Q: What surface of the target, a DUF4288 domain-containing protein from Gammaproteobacteria, does this 77-residue minibinder cover?

Target: MFWVIDTKVKVLPQSSLPQDGSTFYFGRSIVPDESRENAVARLTATLEEDFMLVEEVSRVATYDSQQWDTEADEDYETKESYEEARQTGGIVFGCFASELSMED

Starting binder: SKVLEELIEDLEKMLSSPIYSQPQKAFIKALLEVIERAYEEGEEEAEKIIEELEEVDKAYKGRDKQLMKYIKKKLRQ

Predicted complex (target, then binder):
Amino acid sequence: MFWVIDTKVKVLPQSSLPQDGSTFYFGRSIVPDESRENAVARLTATLEEDFMLVEEVSRVATYDSQQWDTEADEDYETKESYEEARQTGGIVFGCFASELSMED
Amino acid sequence: SKVLEELIEDLEKMLSSPIYSQPQKAFIKALLEVIERAYEEGEEEAEKIIEELEEVDKAYKGRDKQLMKYIKKKLRQ
Repeated sequence: MFWVIDTKVKVLPQSSLPQDGSTFYFGRSIVPDESRENAVARLTATLEEDFMLVEEVSRVATYDSQQWDTEADEDYETKESYEEARQTGGIVFGCFASELSMED
Repeated sequence: SKVLEELIEDLEKMLSSPIYSQPQKAFIKALLEVIERAYEEGEEEAEKIIEELEEVDKAYKGRDKQLMKYIKKKLRQ
């Protein structure tokens, strides 16, 4: 079972994530797990290893190929992340958008 | 240039992180190669570097639009 998890994270200076002065960043990750709670816990712990502190979990859904099989850029990224997670059996982190980059 | 040195450090740091997938790291490495070449050749014109980076981005089908925004903004400062 694959979980699609949207997070708002606070990124500390030690993180590898490129930083533009924003406090919060938003990303979508795919987690292979049988348990919703375990999936969120594993994602949170791994983000924390890169100094990304989860402030909010805004969405938790199961991956459904019919739902995310469109030409929209967001759906394409989610589909690619799912395919990698399926092939590797590991967590796949999407691209995190900074709050400042979203104010355009 | 100092901006290019900073970008090289940023991209190398990303390549060491567990949060980037193998396809993302392949894209990051391709961007890093462009930036390293620009640094070694002393290229100072940001728009020339950006044109090369955009060719890489197109080849990788816009794999990380947030990273591209970050790099372009930093080069244009």

A: Mostly loops, around target S15 to P18 and F93 to A97, flanked by helices bearing target D50 and E84. The structures are computed, as is every verdict on binding; nothing is measured. Each variant is made from the parent, the best design so far.

Q: What do I19→W, S21→F and Q66→D do to the strength of the complex?

A: They greatly weaken it, by prediction. In the parent, loop residue I19 rests on target D50 and F93, S21 hydrogen-bonds to target E84, and Q66 lies along target C95 to A97. The variant cannot be placed reliably, so the cause is unclear.

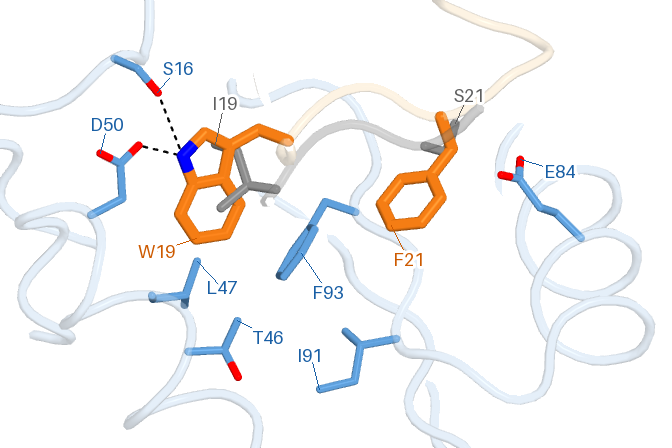
I19→W and S21→F near target D50, E84 and F93, with old side chains gray, new ones orange and target residues blue. Throughout, dashed lines are the polar contacts of just the one model drawn; the text counts only contacts that most of the models share.

Q: Do K61→R and L67→F leave binding intact?

A: No, they impair predicted binding. Loop residue K61 has no steady partner, and L67 in helix 4 only grazes target P18. These sparse contacts don't explain the loss.

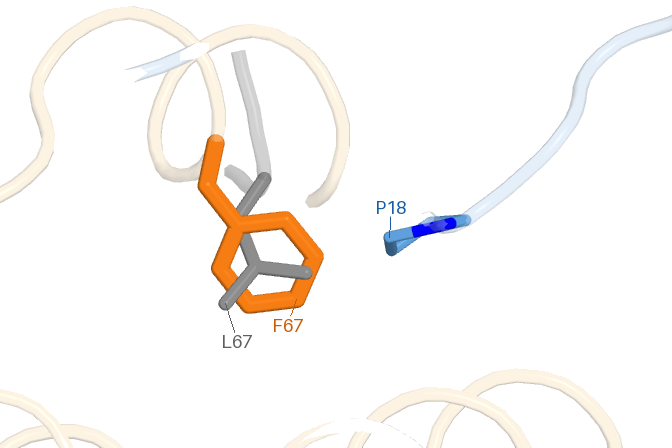
L67→F beside target P18.

Q: Is the variant with S17→L and Y70→F predicted to strengthen or weaken binding?

A: To weaken it sharply, leaving no dependable binding mode. The parent's S17 hydrogen-bonds to target S16, and its Y70 leans on target P18. Both replacements remove a hydroxyl, and either might matter.

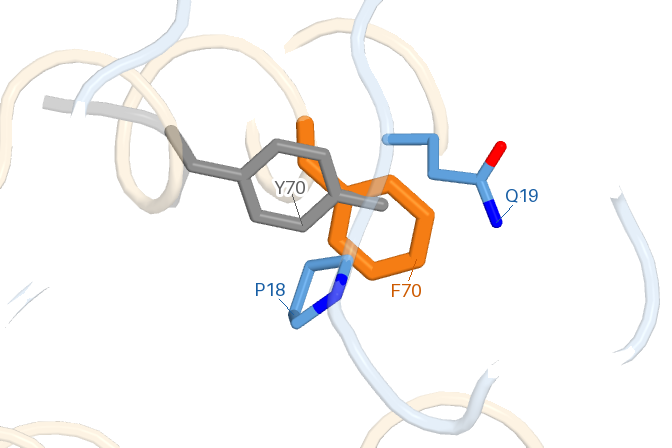
Y70→F beside target P18 and Q19.

Q: Briefly: K13→H with K61→M, and binding?

A: No notable predicted effect, so the parent stays. In helix 1, histidine keeps lysine's contact with target S16 but drops its hydrogen bond to the target's S15 backbone, which seems dispensable here. Binder position 61 remains unengaged.

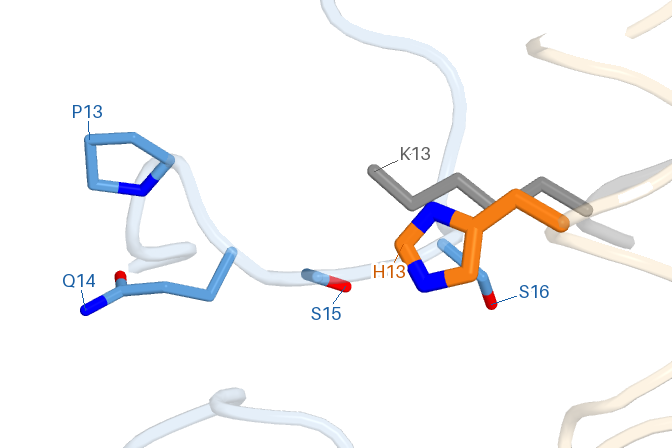
K13→H beside target P13 to S16.

Q: Good or bad for binding: K13→R, I19→L and R63→V?

A: Neither, as modelled, and none is kept. Binder R13 still meets target S16, V63 brushes target C95, and L19 settles against target M52 and F93, suggesting that another aliphatic side chain fits there. Binder Y20 gains a hydrogen bond while S21 loses one.

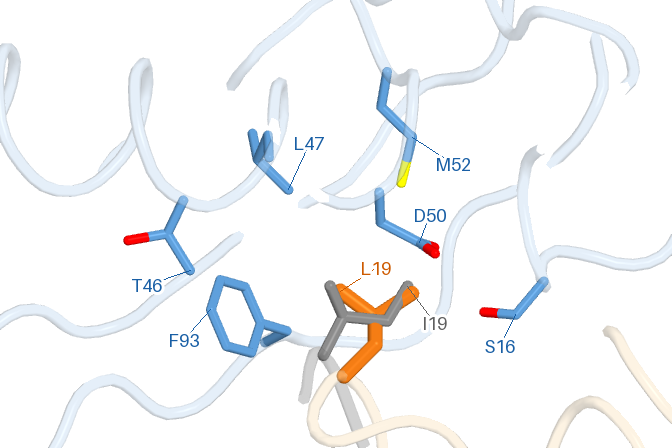
I19→L among target D50, M52 and F93.

Q: What do K13→S and I19→T do to the complex?

A: They are predicted to weaken it badly, with no trustworthy arrangement. Threonine, smaller and more polar than isoleucine, may cover target F93 poorly, though shortening binder K13 could also cost its contact with target S16.

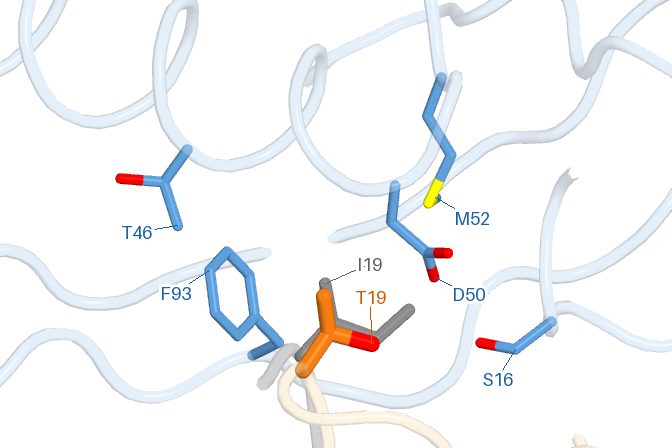
I19→T among target D50, M52 and F93.

Q: Does binding survive K13→G, M14→L and S21→R?

A: No, computed binding falls steeply, and the binder's placement becomes uncertain. The original residues touch target S16, P18 and E84, respectively. Glycine may loosen helix 1, but its effect isn't isolated.

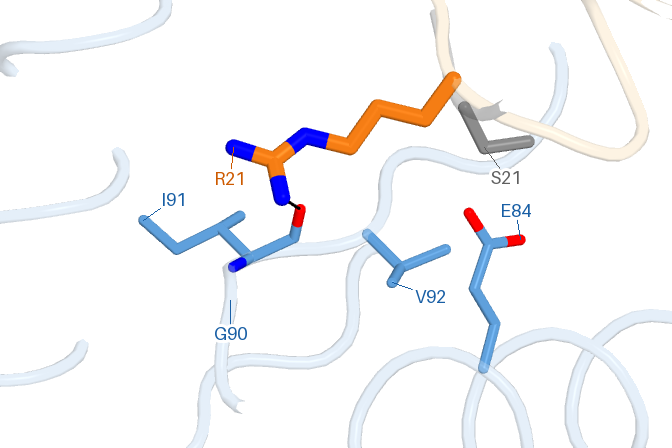
S21→R near target E84 and V92.

Q: Should Q24→Y with Q66→H strengthen or weaken binding?

A: Strengthen it, the prediction says, and this becomes the parent. In helix 4, H66 stays against target C95, F96 and A97 without glutamine's hydrogen bond to target S101. In helix 2, Y24 skims target E84 where glutamine skimmed target F93. The benefit may be indirect: binder I19 now reaches target T46, and binder R63 hydrogen-bonds to the target's F93 backbone, although binder S17 and K65 lose polar contacts.

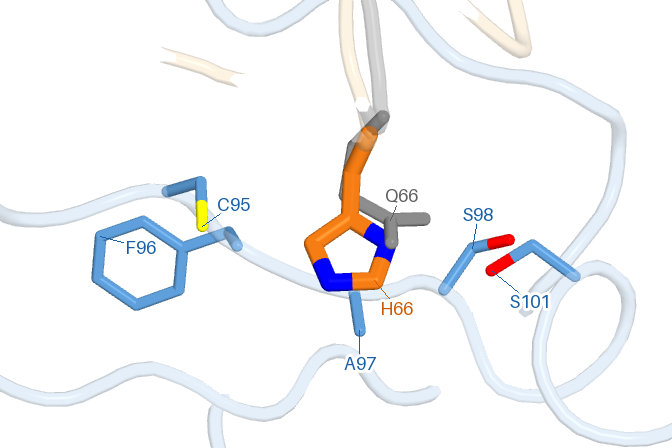
Q66→H beside target C95, F96, A97 and S101.

Q: In short: Y20→N with L67→P, and binding?

A: Heavily impaired in the prediction, with no convincing fit. Loop residue Y20 only lightly touches target S16, L17 and D50 in the parent. Losing its ring could matter, as could a proline distorting helix 4.

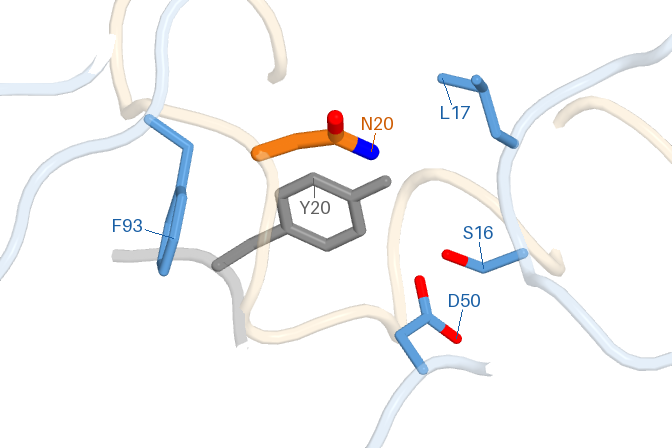
Y20→N near target S16, L17 and D50.

Q: Good or bad: I19→K, R63→V and M68→L?

A: Very bad for predicted binding, and no reliable complex emerges. Lysine puts a charge where isoleucine covers target F93, and valine cannot reproduce arginine's salt bridge to target E84. Binder M68 has no lasting contact. R63→V was tolerated in an earlier combination, which casts suspicion on the lysine, but that was a different parent.

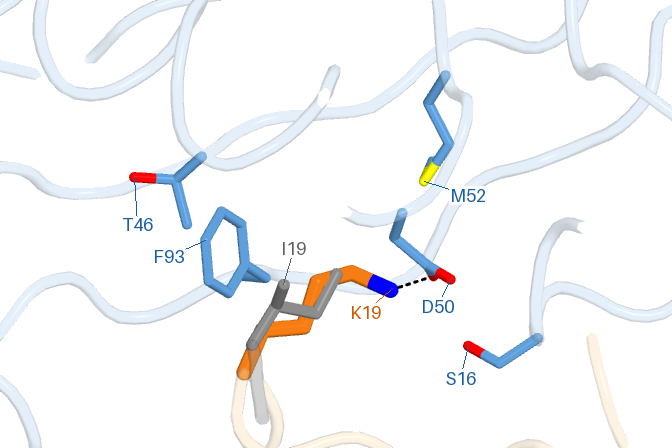
I19→K among target T46, D50 and F93.

Q: What do P18→K, P23→K and Y24→N in the binder do to the strength of the complex?

A: They greatly strengthen it, as computed, making this the new parent. The binder shifts on the target. Its K18 forms a salt bridge with target E49, where proline had no steady partner. Its K23 pairs with target E80, replacing proline's contacts with target E84 and T88, while N24 just grazes target C95. Binder S21 and R63 give up their bonds to target E84. Matching the acidic helices with positive charges plausibly helps, though no replacement is tested alone.

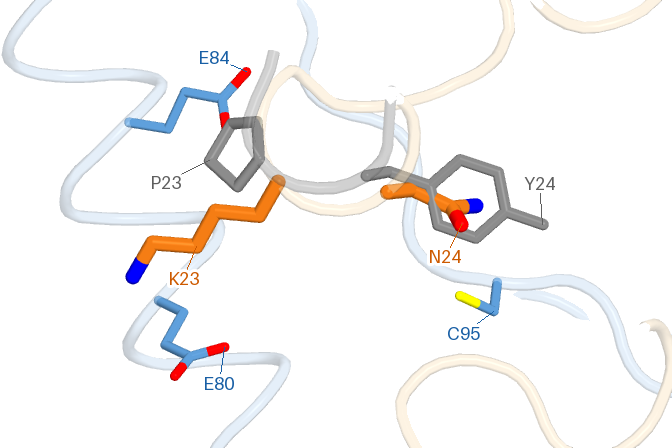
P23→K and Y24→N near target E80, E84 and C95, with the old binder laid onto the new pose.

Q: Do K18→F, S21→W and K69→N leave binding intact?

A: No, predicted binding suffers severely. Binder F18 spreads over target T46, E49, D50 and F93, and W21 reaches target E80, E84 and V92. But the salt bridges from binder K18 to target E49 and from binder K69 to target D104 vanish. Added packing apparently doesn't compensate.

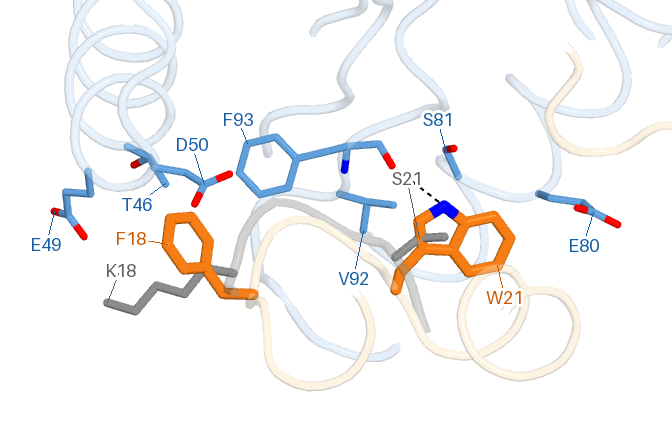
K18→F and S21→W near target E49, E80, V92 and F93.

Q: Is the variant with K13→T and Y20→N expected to bind more strongly or more weakly?

A: Far more weakly. In this parent, K13 hydrogen-bonds to the backbone of target Q14 and S15, and Y20 to that of target S16 and L17. Both replacements lose those bonds, probably for lack of reach.

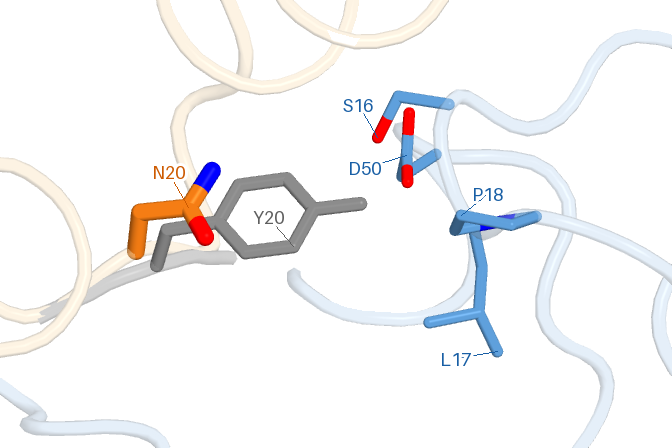
Y20→N beside target S16, L17 and P18.

Q: Briefly: Y20→Q, K29→E and H66→W, and binding?

A: They impair it in the model. Binder H66 bonds to the target's P18 backbone; tryptophan instead lies broadly across target P18, Y25 and A97 and bonds to target D20 and S98. Binder position 29 stays out of contact. Glutamine loses tyrosine's hydrogen bonds to the target loop, which may outweigh anything tryptophan adds.

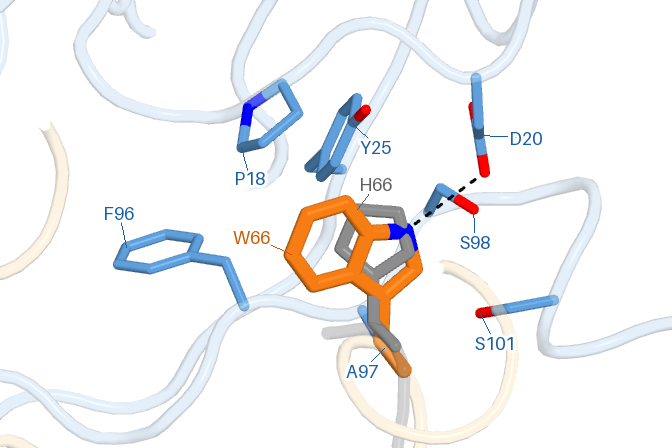
H66→W among target P18, D20, Y25, A97 and S98.

Q: Good or bad for binding: K23→H and Y70→R?

A: Very bad, by prediction. Histidine trades the salt bridge with target E80 for a hydrogen bond to target E84. Arginine leaves target P18 for target Q19 and D20, giving up a ring against proline, often a favorable pairing. Binder S17 and Y20 also lose hydrogen bonds.

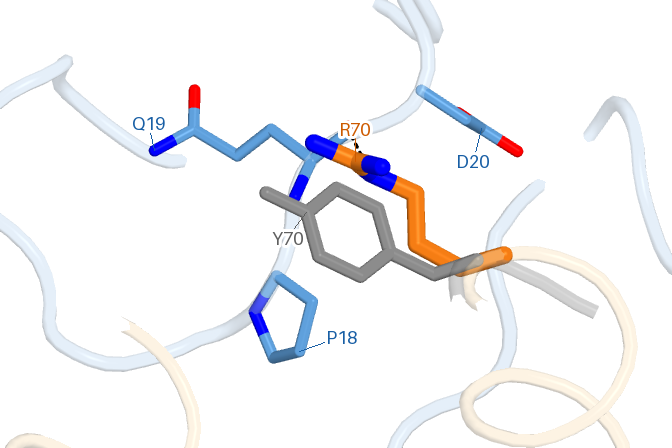
Y70→R beside target P18, Q19 and D20.

Q: What do K23→A and D64→N do to the complex?

A: They weaken it, as modelled. Binder N64 touches target C95 just as aspartate does, whereas alanine hardly reaches target E80. The missing salt bridge is the likelier cause.

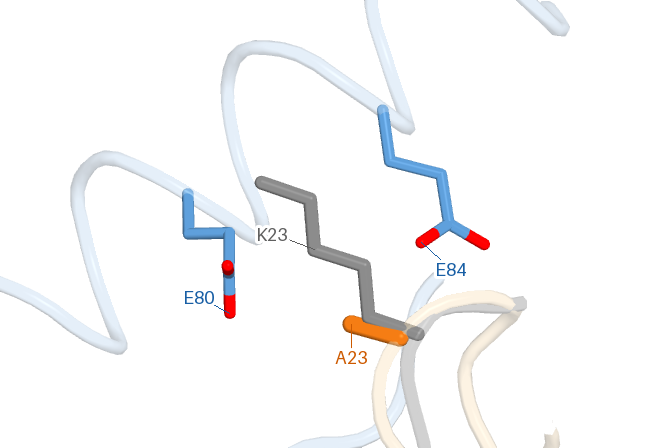
K23→A near target E80 and E84.

Q: Which design is best overall?

A: The one carrying P18→K, P23→K, Q24→N and Q66→H, predicted to bind far better than the start, with a confidently modelled interface.

Final binder: SKVLEELIEDLEKMLSSKIYSQKNKAFIKALLEVIERAYEEGEEEAEKIIEELEEVDKAYKGRDKHLMKYIKKKLRQ

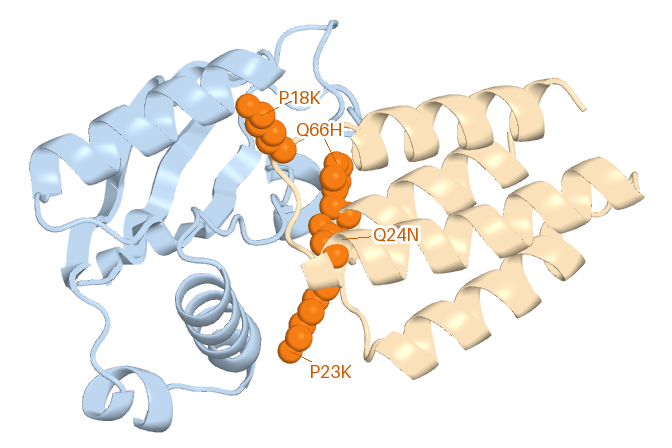
The final complex, target pale blue and binder pale orange, with side chains that differ from the start as orange spheres.

Q: What does this target want from a binder?

A: The predictions favor an aliphatic residue at binder position 19, against target M52 and F93, surrounded by positive charges: K18 for target E49, K23 and R63 for target E80, and K69 for target D104. Along the target's Q14 to D20 loop, they favor long hydrogen-bonding side chains, binder K13 and Y20, with M14, H66 and Y70 around target P18.

They disfavor variants with polar, charged or very bulky residues at binder position 19, amides at 20, large side chains at 21, or the loss of Y70 or the salt-bridging lysines. Because replacements always come in groups, each preference is an inference.